# Fitting a helical minibinder to the sheet of an RNase P protein

The site on this ribonuclease P protein component, from Bacillota, mixes exposed valines and aromatic rings with hydroxyl groups and basic side chains. A binder has to cover the nonpolar surface without leaving polar groups buried and unpaired. The binder here is a helical protein of 81 residues. All structures and binding outcomes are computational predictions, and none is measured in an assay.

Target sequence: MKHTVPLKQNHEFRRLYSKGRSGVCPYFVIYCRKTGRPVSRLGITTGLKLGNAVKRNRARRRIRELYRTHEGALLPGYDIVIVARARVIYGRYGELERSFDRLVKKLELTRAPKGDKPR

Starting binder: QEAAEKEEAAREGIDFLDYAEDTLAAMRRKGELSGLSKEEQKAKFLASLDEKGRKMFQMVVSRMGKDMAMKTISMALDELQ

This is the structural model for those sequences.
């Protein structure tokens, strides 16, 4: 990751869950919240109940790769938590990519088209 | 030890989401959601919880708040589409 740092504090995860925006697809859930920071922060949650260490690592790696390959198109200054669902472990990577792209656009994490909305 | 439990709340929320999706899908297949508003569907789902479902719901309420527990049910209904 070149433009995103880890989100590590448990209380910051709770703030995202209560005050942020969220979106869901079959493979993961994304929680996000705009901050005043210049860089984005990413947390990836797989939990112990997702499976053994191999399955959890696979889920985390797949989600990190989705984020990494889309990072250049994402707006800075967001806190983001991505929570793995079991299907992310075995889903077709192409479907993961399409789902990720739709979800980040729905959550307005990508740059808005110019001239669409004055700001 | 702390690392093992730091995301426990988010994991419990996903466990409940999965449970809710499966349960709501089964209820829809039985026709139990037909003709109900989304709010009525959520209320019927909550009324139908077995012991496992009640425990999961209360854990999410305890860890993430009731609003997030209810939002999780809404997300499960949206996934049912």
């Amino acid at each position: 990751m070149k433009h995103t740092v880890p989100l590590k504090q448990n209380h910051e995860f709770r703030r995202l869950y209560s005050k942020g925006r969220s979106g869901v697809c079959p493979y993961f859930v994304i929680y996000c919240r705009k901050t005043g920071r210049p860089v984005s922060r990413l947390g990836i949650t797989t939990g112990l109940k997702l499976g053994n260490a191999v399955k959890r690592n696979r889920a985390r790696r797949r989600i990190r790769e989705l984020y990494r390959t889309h990072e250049g198109a994402l707006l800075p200054g967001y806190d983001i938590v991505i929570v793995a669902r079991a299907r992310v472990i075995y889903g077709r990577y192409g479907e993961l990519e399409r789902s990720f792209d739709r979800l980040v656009k729905k959550l307005e994490l990508t740059r808005a088209p110019k001239g669409d909305k004055p700001r | 030890q702390e690392a093992a439990e730091k995301e426990e709340a988010a994991r419990e929320g996903i466990d409940f989401l999965d449970y809710a999706e499966d349960t709501l899908a089964a209820m829809r297949r039985k026709g139990e959601l037909s003709g109900l508003s989304k709010e009525e569907q959520k209320a019927k789902f909550l009324a139908s919880l077995d012991e496992k479902g009640r425990k999961m719901f209360q854990m999410v309420v305890s860890r993430m708040g009731k609003d997030m527990a209810m939002k999780t049910i809404s997300m499960a209904l949206d996934e049912l589409q």

Target residues are labelled as such, and all others belong to the binder. At the start, helix 1 runs from target Asn10 across the sheet to target Arg85, while helices 3 and 4 cover target Tyr17, Ser22, Val24 and Tyr31. Each design is made from the running best, and its substitutions are carried forward only where stated.

## Helix 1 along the sheet

If Lys6Met/Ala10Glu is made, predicted binding is comparable to that of the start. Lys6 originally rests against target Asn10, and Ala10 against target Tyr17, Thr45 and Val83. The variant cannot be placed reliably, so contacts do not explain the tie.

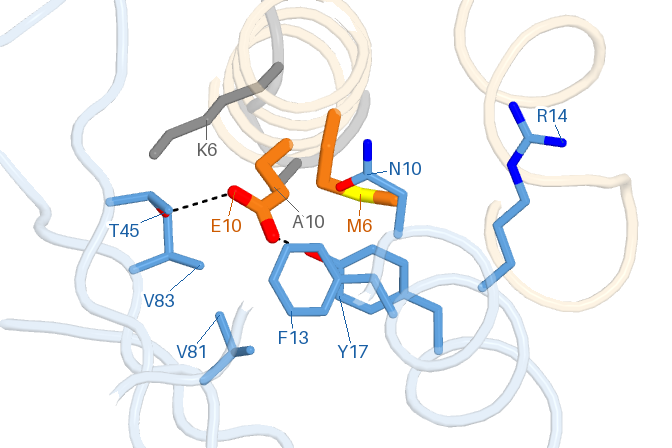
Lys6Met/Ala10Glu near target Asn10, Tyr17 and Val83, with old side chains gray, new ones orange and target residues blue. The close-ups each come from a single predicted structure, whose polar contacts are dashed; the text counts only contacts that most of the models share.

Ile14Asp/Leu17Ile is predicted to underperform the running best. Ile14 covers target Val29, Val83 and Arg85, and Leu17 also meets that arginine. The new pose is uncertain, but a carboxylate beside valines could lose water without gaining a partner.

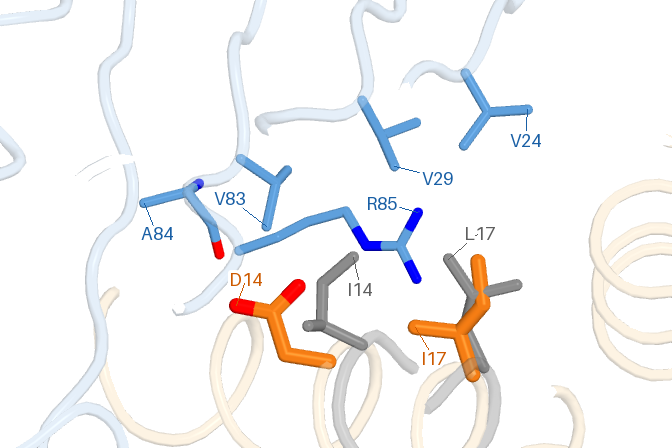
Ile14Asp/Leu17Ile laid onto the earlier pose, near target Val29, Val83 and Arg85.

Computed against the running best, Ala4Tyr/Leu17Tyr is negative for binding. Ala4 only grazes target Leu48, while Leu17 leans on target Arg85. Both positions gain bulk, but without a dependable pose neither ring can be blamed.

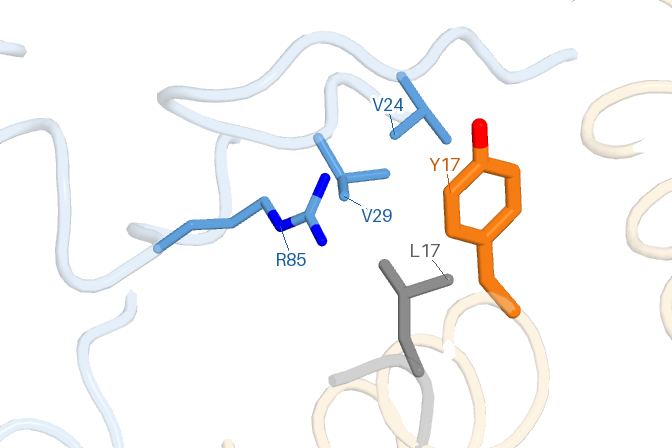
Leu17Tyr beside target Val24, Val29 and Arg85.

Predicted binding after Glu7Met is improved. Glu7 lies against target Thr45, and methionine keeps that contact while reaching target Phe13 and Gly43. Ala10 also trades target Thr45 for Tyr31. A flexible, uncharged chain probably suits this largely nonpolar patch better than a carboxylate. Met7 is carried forward.

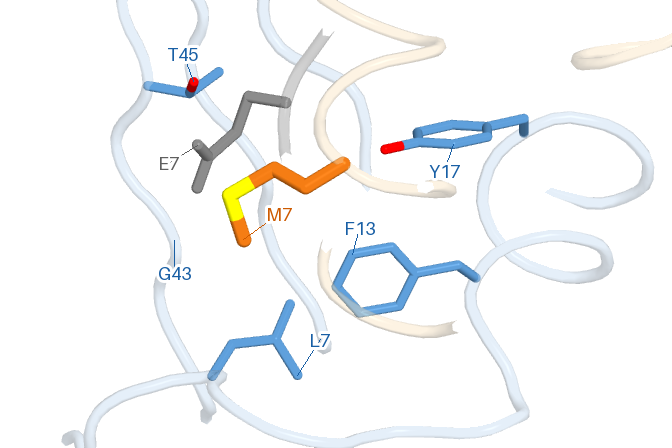
Glu7Met with target Phe13, Gly43 and Thr45.

Lys6Phe/Ile14Ala greatly improves predicted binding. Lys6 touches only target Phe13, whereas Phe6 nestles among target Leu7, Asn10, Phe13, Leu16, Tyr17 and Val81, and its backbone hydrogen-bonds to that tyrosine. Ala14 keeps target Val83 but gives up Val29. Burying the ring may help, as may letting the helix settle closer over a small alanine, but the effects are not separated. Both substitutions are carried forward.

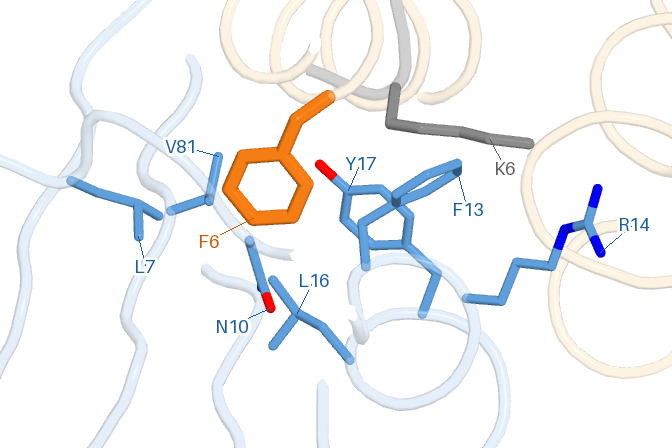
Lys6Phe among target Leu7, Phe13, Leu16 and Tyr17.

Modelled affinity after Glu2Leu/Asp18Leu is reduced. Glu2 hydrogen-bonds to target His11, and Asp18 forms a salt bridge with target Arg85. Leu2 merely brushes target Asn10 and Phe13, and Leu18 finds no lasting partner, so polar interactions seem to be lost with little burial in return.

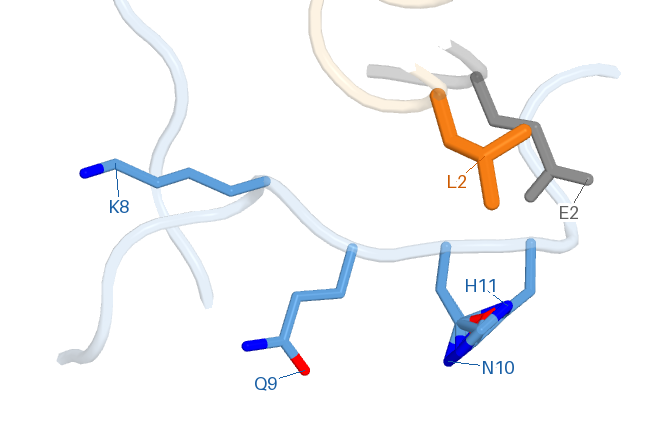
Glu2Leu near target Asn10 and His11.

## Helix 4 and the strand beneath it

If Met75Gln/Glu79Met is made, binding is expected to be better. Met75 lies over target Gly23 and Val24, while Gln75 keeps the valine and hydrogen-bonds to target Ser22. Met79 gives up the glutamate's salt bridge with target Arg85 but extends from target Val24 to Cys25 and Pro26. The pair plausibly matches an amide to a hydroxyl and a thioether to nonpolar surface. Meanwhile, Phe6 leaves target Leu7 and Phe13 for Tyr31, Cys32 and Asp79. Both substitutions join the running best.

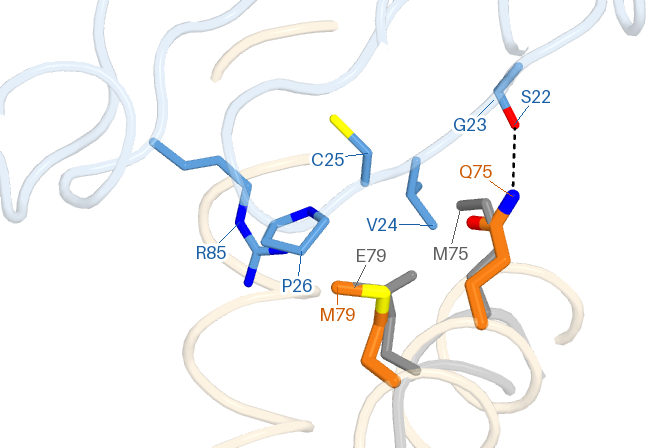
Met75Gln/Glu79Met along target Ser22, Val24, Cys25 and Pro26.

## Helices 1 and 3 around the target's tyrosines

Met7Leu/Ala10Leu falls below the running best in the prediction. Position 7 exchanges target Gly43 and Val81 for Thr45, and position 10 adds target Tyr17 to Tyr31 and Val81. The binder shifts, suggesting that the branched side chains do not fit the previous arrangement.

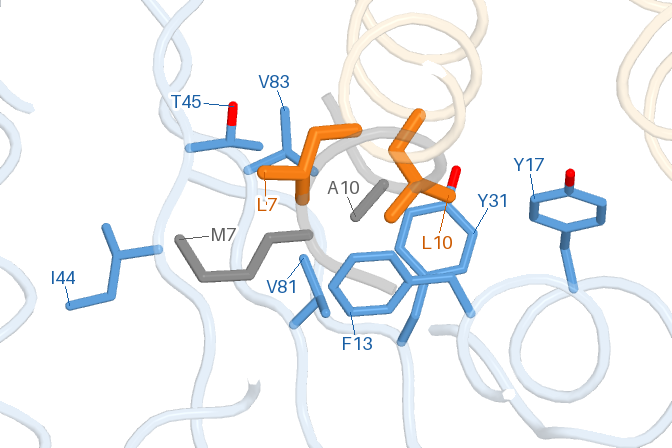
Met7Leu/Ala10Leu with target Tyr17, Tyr31, Thr45 and Val81.

For Arg63Met/Met64Ile, the computed outcome is strongly negative for binding. Arg63 skims target Tyr17, whereas Met63 makes no persistent contact. Met64 rests on target Tyr31, but Ile64 meets target Tyr17 instead. The shorter, branched isoleucine may lack the necessary reach, though removing the arginine could also matter.

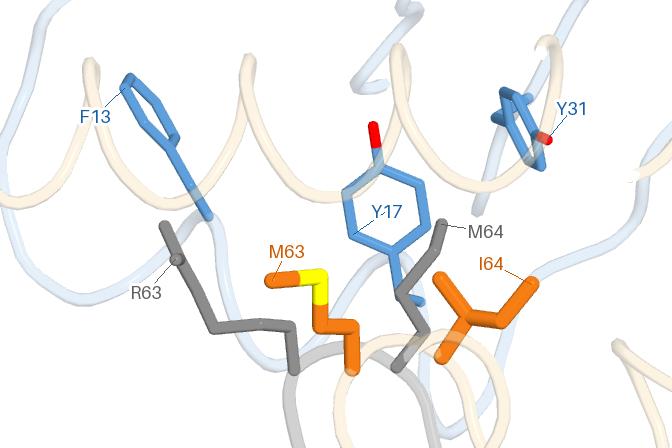
Arg63Met/Met64Ile beside target Phe13, Tyr17 and Tyr31.

Binding after Glu21His/Met64Gln is much reduced, as modelled. The salt bridge from Glu21 to target Arg85 and the packing of Met64 against target Tyr31 both dwindle to glancing contacts. Histidine lacks the negative charge and glutamine is more polar than methionine, so either could account for the loss.

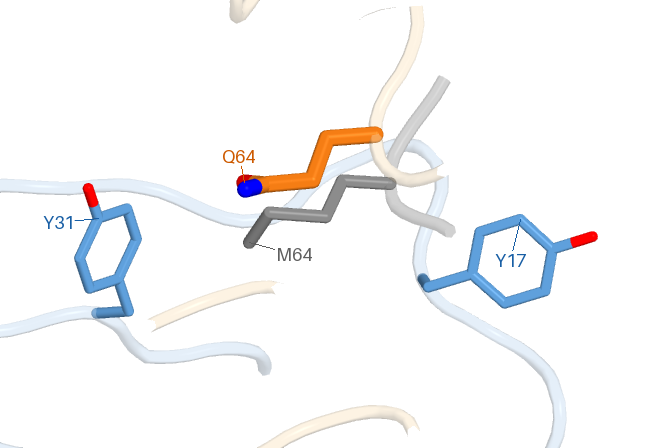
Met64Gln near target Tyr17 and Tyr31.

Ala10Phe/Asp15Ile weakens predicted binding. Phe10 keeps the alanine's partners, target Tyr31 and Val81, and adds target Phe13, Leu16, Tyr17 and Val83. Ile15 touches target Lys49 but cannot make the aspartate's hydrogen bond to the backbone of target Leu48. The binder also moves, and the wider contact apparently fails to repay these changes.

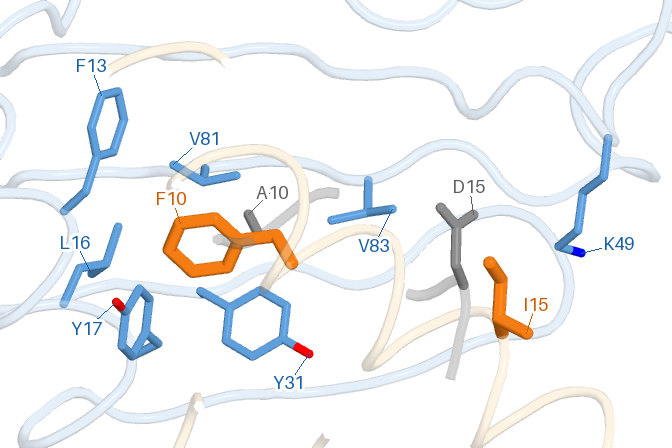
Ala10Phe/Asp15Ile with target Phe13, Tyr17, Tyr31 and Lys49.

## The middle of the sheet and its flanks

Predicted affinity after Leu17Gln/Lys71Asn is improved. Gln17 keeps the leucine's contact with target Val24 but leaves target Arg85. Lys71 hydrogen-bonds to the backbone of target Ser22, and Asn71 bonds to the same residue. New hydrogen bonds link the Gly13 backbone to target Tyr31 and Gln75 to target Lys106. Closer seating, or less positive charge facing a basic protein, may explain the gain. Both substitutions are carried forward.

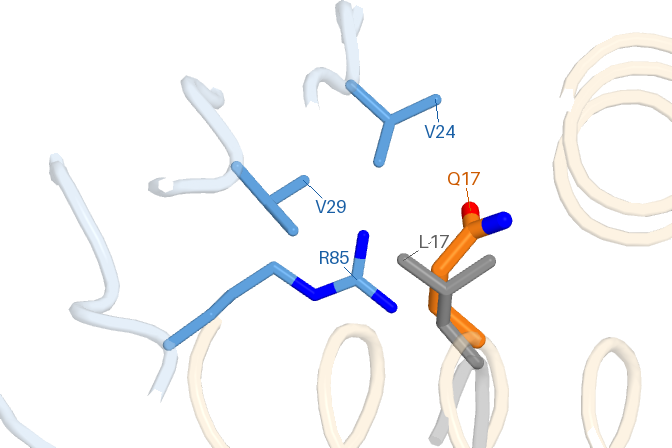
Leu17Gln beside target Val24, Val29 and Arg85.

Met7Tyr/Gly13Phe is predicted to underperform the running best by a wide margin. Tyr7 keeps target Gly43 but exchanges Val81 for Thr45. The binder's new Phe13 presses on target Val29 and Tyr31, and the glycine's backbone hydrogen bond to that tyrosine disappears. A ring here may hold the helix off the sheet.

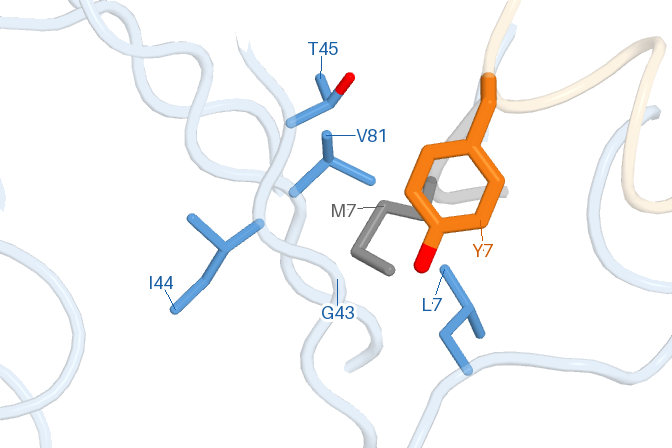
Met7Tyr with target Gly43, Thr45 and Val81.

Computed against the running best, Ala14Leu/Met79Trp is strongly negative for binding. Leu14 retains target Val83 and reaches Arg85, but lacks the alanine's backbone hydrogen bond to target Tyr31. Trp79 holds target Cys25 and Pro26 while losing Val24. Extra bulk at either position could disturb a close fit.

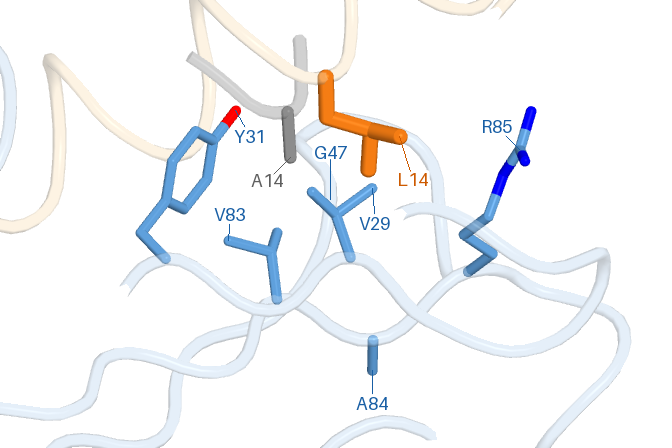
Ala14Leu near target Tyr31, Val83 and Arg85.

Predicted binding after Ala14Met/Gln75Phe is sharply reduced. Ala14 sits against target Tyr31 and Val83, and Gln75 bonds to target Ser22 and Lys106. No trustworthy pose emerges, although phenylalanine cannot supply those side-chain hydrogen bonds and methionine may crowd the sheet.

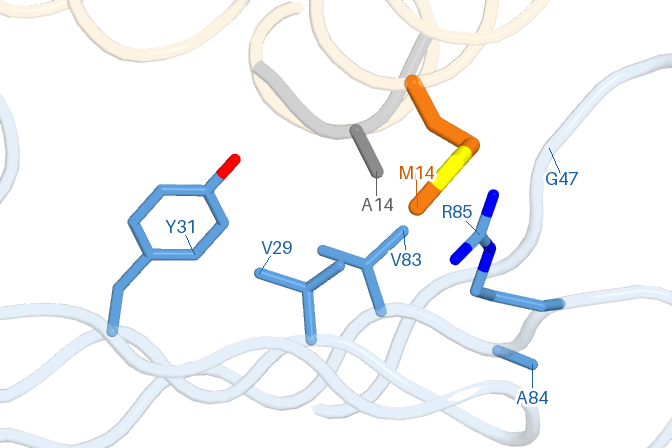
Ala14Met among target Val29, Tyr31 and Val83.

Glu5Phe/Ala14Leu weakens modelled binding. Glu5 has no regular partner, whereas Phe5 reaches target Phe13. Leu14 again meets target Val83 and Arg85 without the backbone bond to target Tyr31. Seeing this loss with a different companion substitution strengthens the inference that position 14 should stay small.

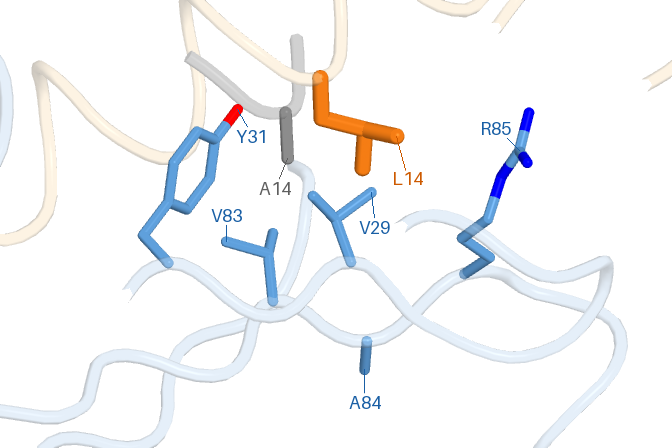
Ala14Leu with target Val29, Tyr31, Val83 and Arg85.

## Helix 1 from its tip inward

Computed affinity after Glu2Arg/Phe6Leu is essentially unchanged. Glu2 pairs with target Arg37 and Arg41 but lies near the like charge of target Asp79, while Arg2 rests on target Phe13. Position 6 keeps target Val81 and moves from target Tyr31, Cys32, Arg33 and Asp79 to Leu7, Phe13 and Tyr17. This end of the helix seems to have an alternative, comparable arrangement. The running best keeps Glu2 and Phe6.

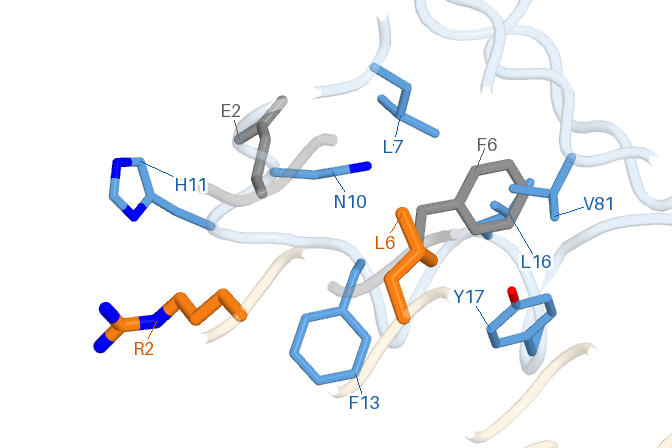
Glu2Arg/Phe6Leu near target Leu7, Phe13, Tyr17 and Val81.

If Ala10Leu/Ala14Lys is made, binding is expected to be far poorer. Between them, the alanines face target Tyr31, Val81 and Val83. The variant's placement is unresolved, but added bulk and a charge against this nonpolar surface are plausible costs.

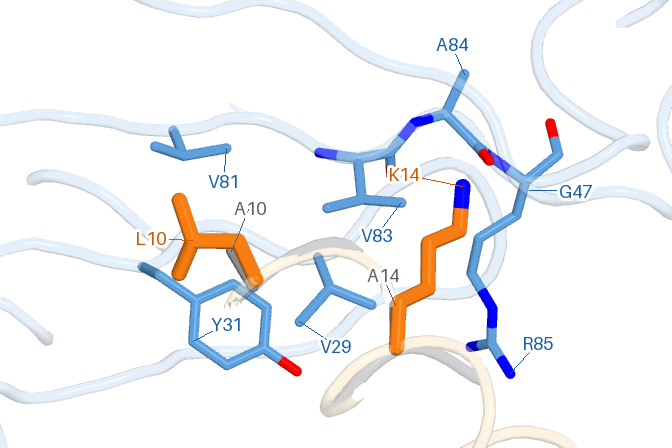
Ala10Leu/Ala14Lys laid onto the earlier pose, near target Tyr31, Val81 and Val83.

Gln17Glu/Ser62Pro stands far below the running best in predicted binding. Position 17 touches target Val24 before and after, and position 62 has no consistent target contact in either form, so these contacts explain little. Proline may distort helix 3, and elsewhere Gln75 loses its bond to target Lys106.

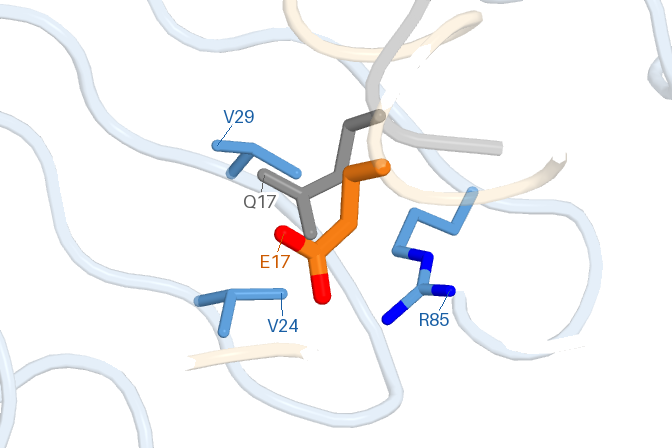
Gln17Glu beside target Val24, Val29 and Arg85.

## The whole interface

The best design overall combines Glu7Met, Lys6Phe/Ile14Ala, Met75Gln/Glu79Met and Leu17Gln/Lys71Asn. It is predicted to bind far better than the start, with a confidently modelled interface.

Final binder: QEAAEFMEAAREGADFQDYAEDTLAAMRRKGELSGLSKEEQKAKFLASLDEKGRKMFQMVVSRMGKDMAMNTISQALDMLQ

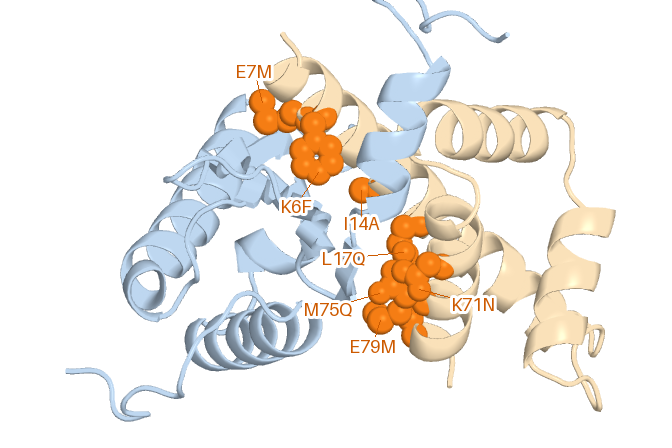
The final complex, with the target pale blue, the binder pale orange and side chains that differ from the start as orange spheres.

The predictions favor a first helix with substantial nonpolar side chains followed by small ones. Phe6 and Met7 cover the sheet around target Val81, and leucine is tolerated at position 6 alongside Arg2. Ala10, Gly13 and Ala14 appear to let the backbone approach target Tyr31. Farther along, acidic Asp18 and Glu21 pair with target Arg85.

On the other helices, the favored side chains are flexible methionines at 64 and 68 against target Tyr31, neutral amides at 71 and 75 that bond to target Ser22, and methionine at 79 over target Val24 to Pro26. Only Glu7Met is tested alone, so the other preferences are inferred from paired substitutions or modelled contacts.

The predictions argue against bulk at positions 10, 13 and 14, charge at 14, removing the acids that face target Arg85, and proline within helix 3. They favor a close fit to the sheet with polar groups paired, even where a larger side chain would touch more of the target.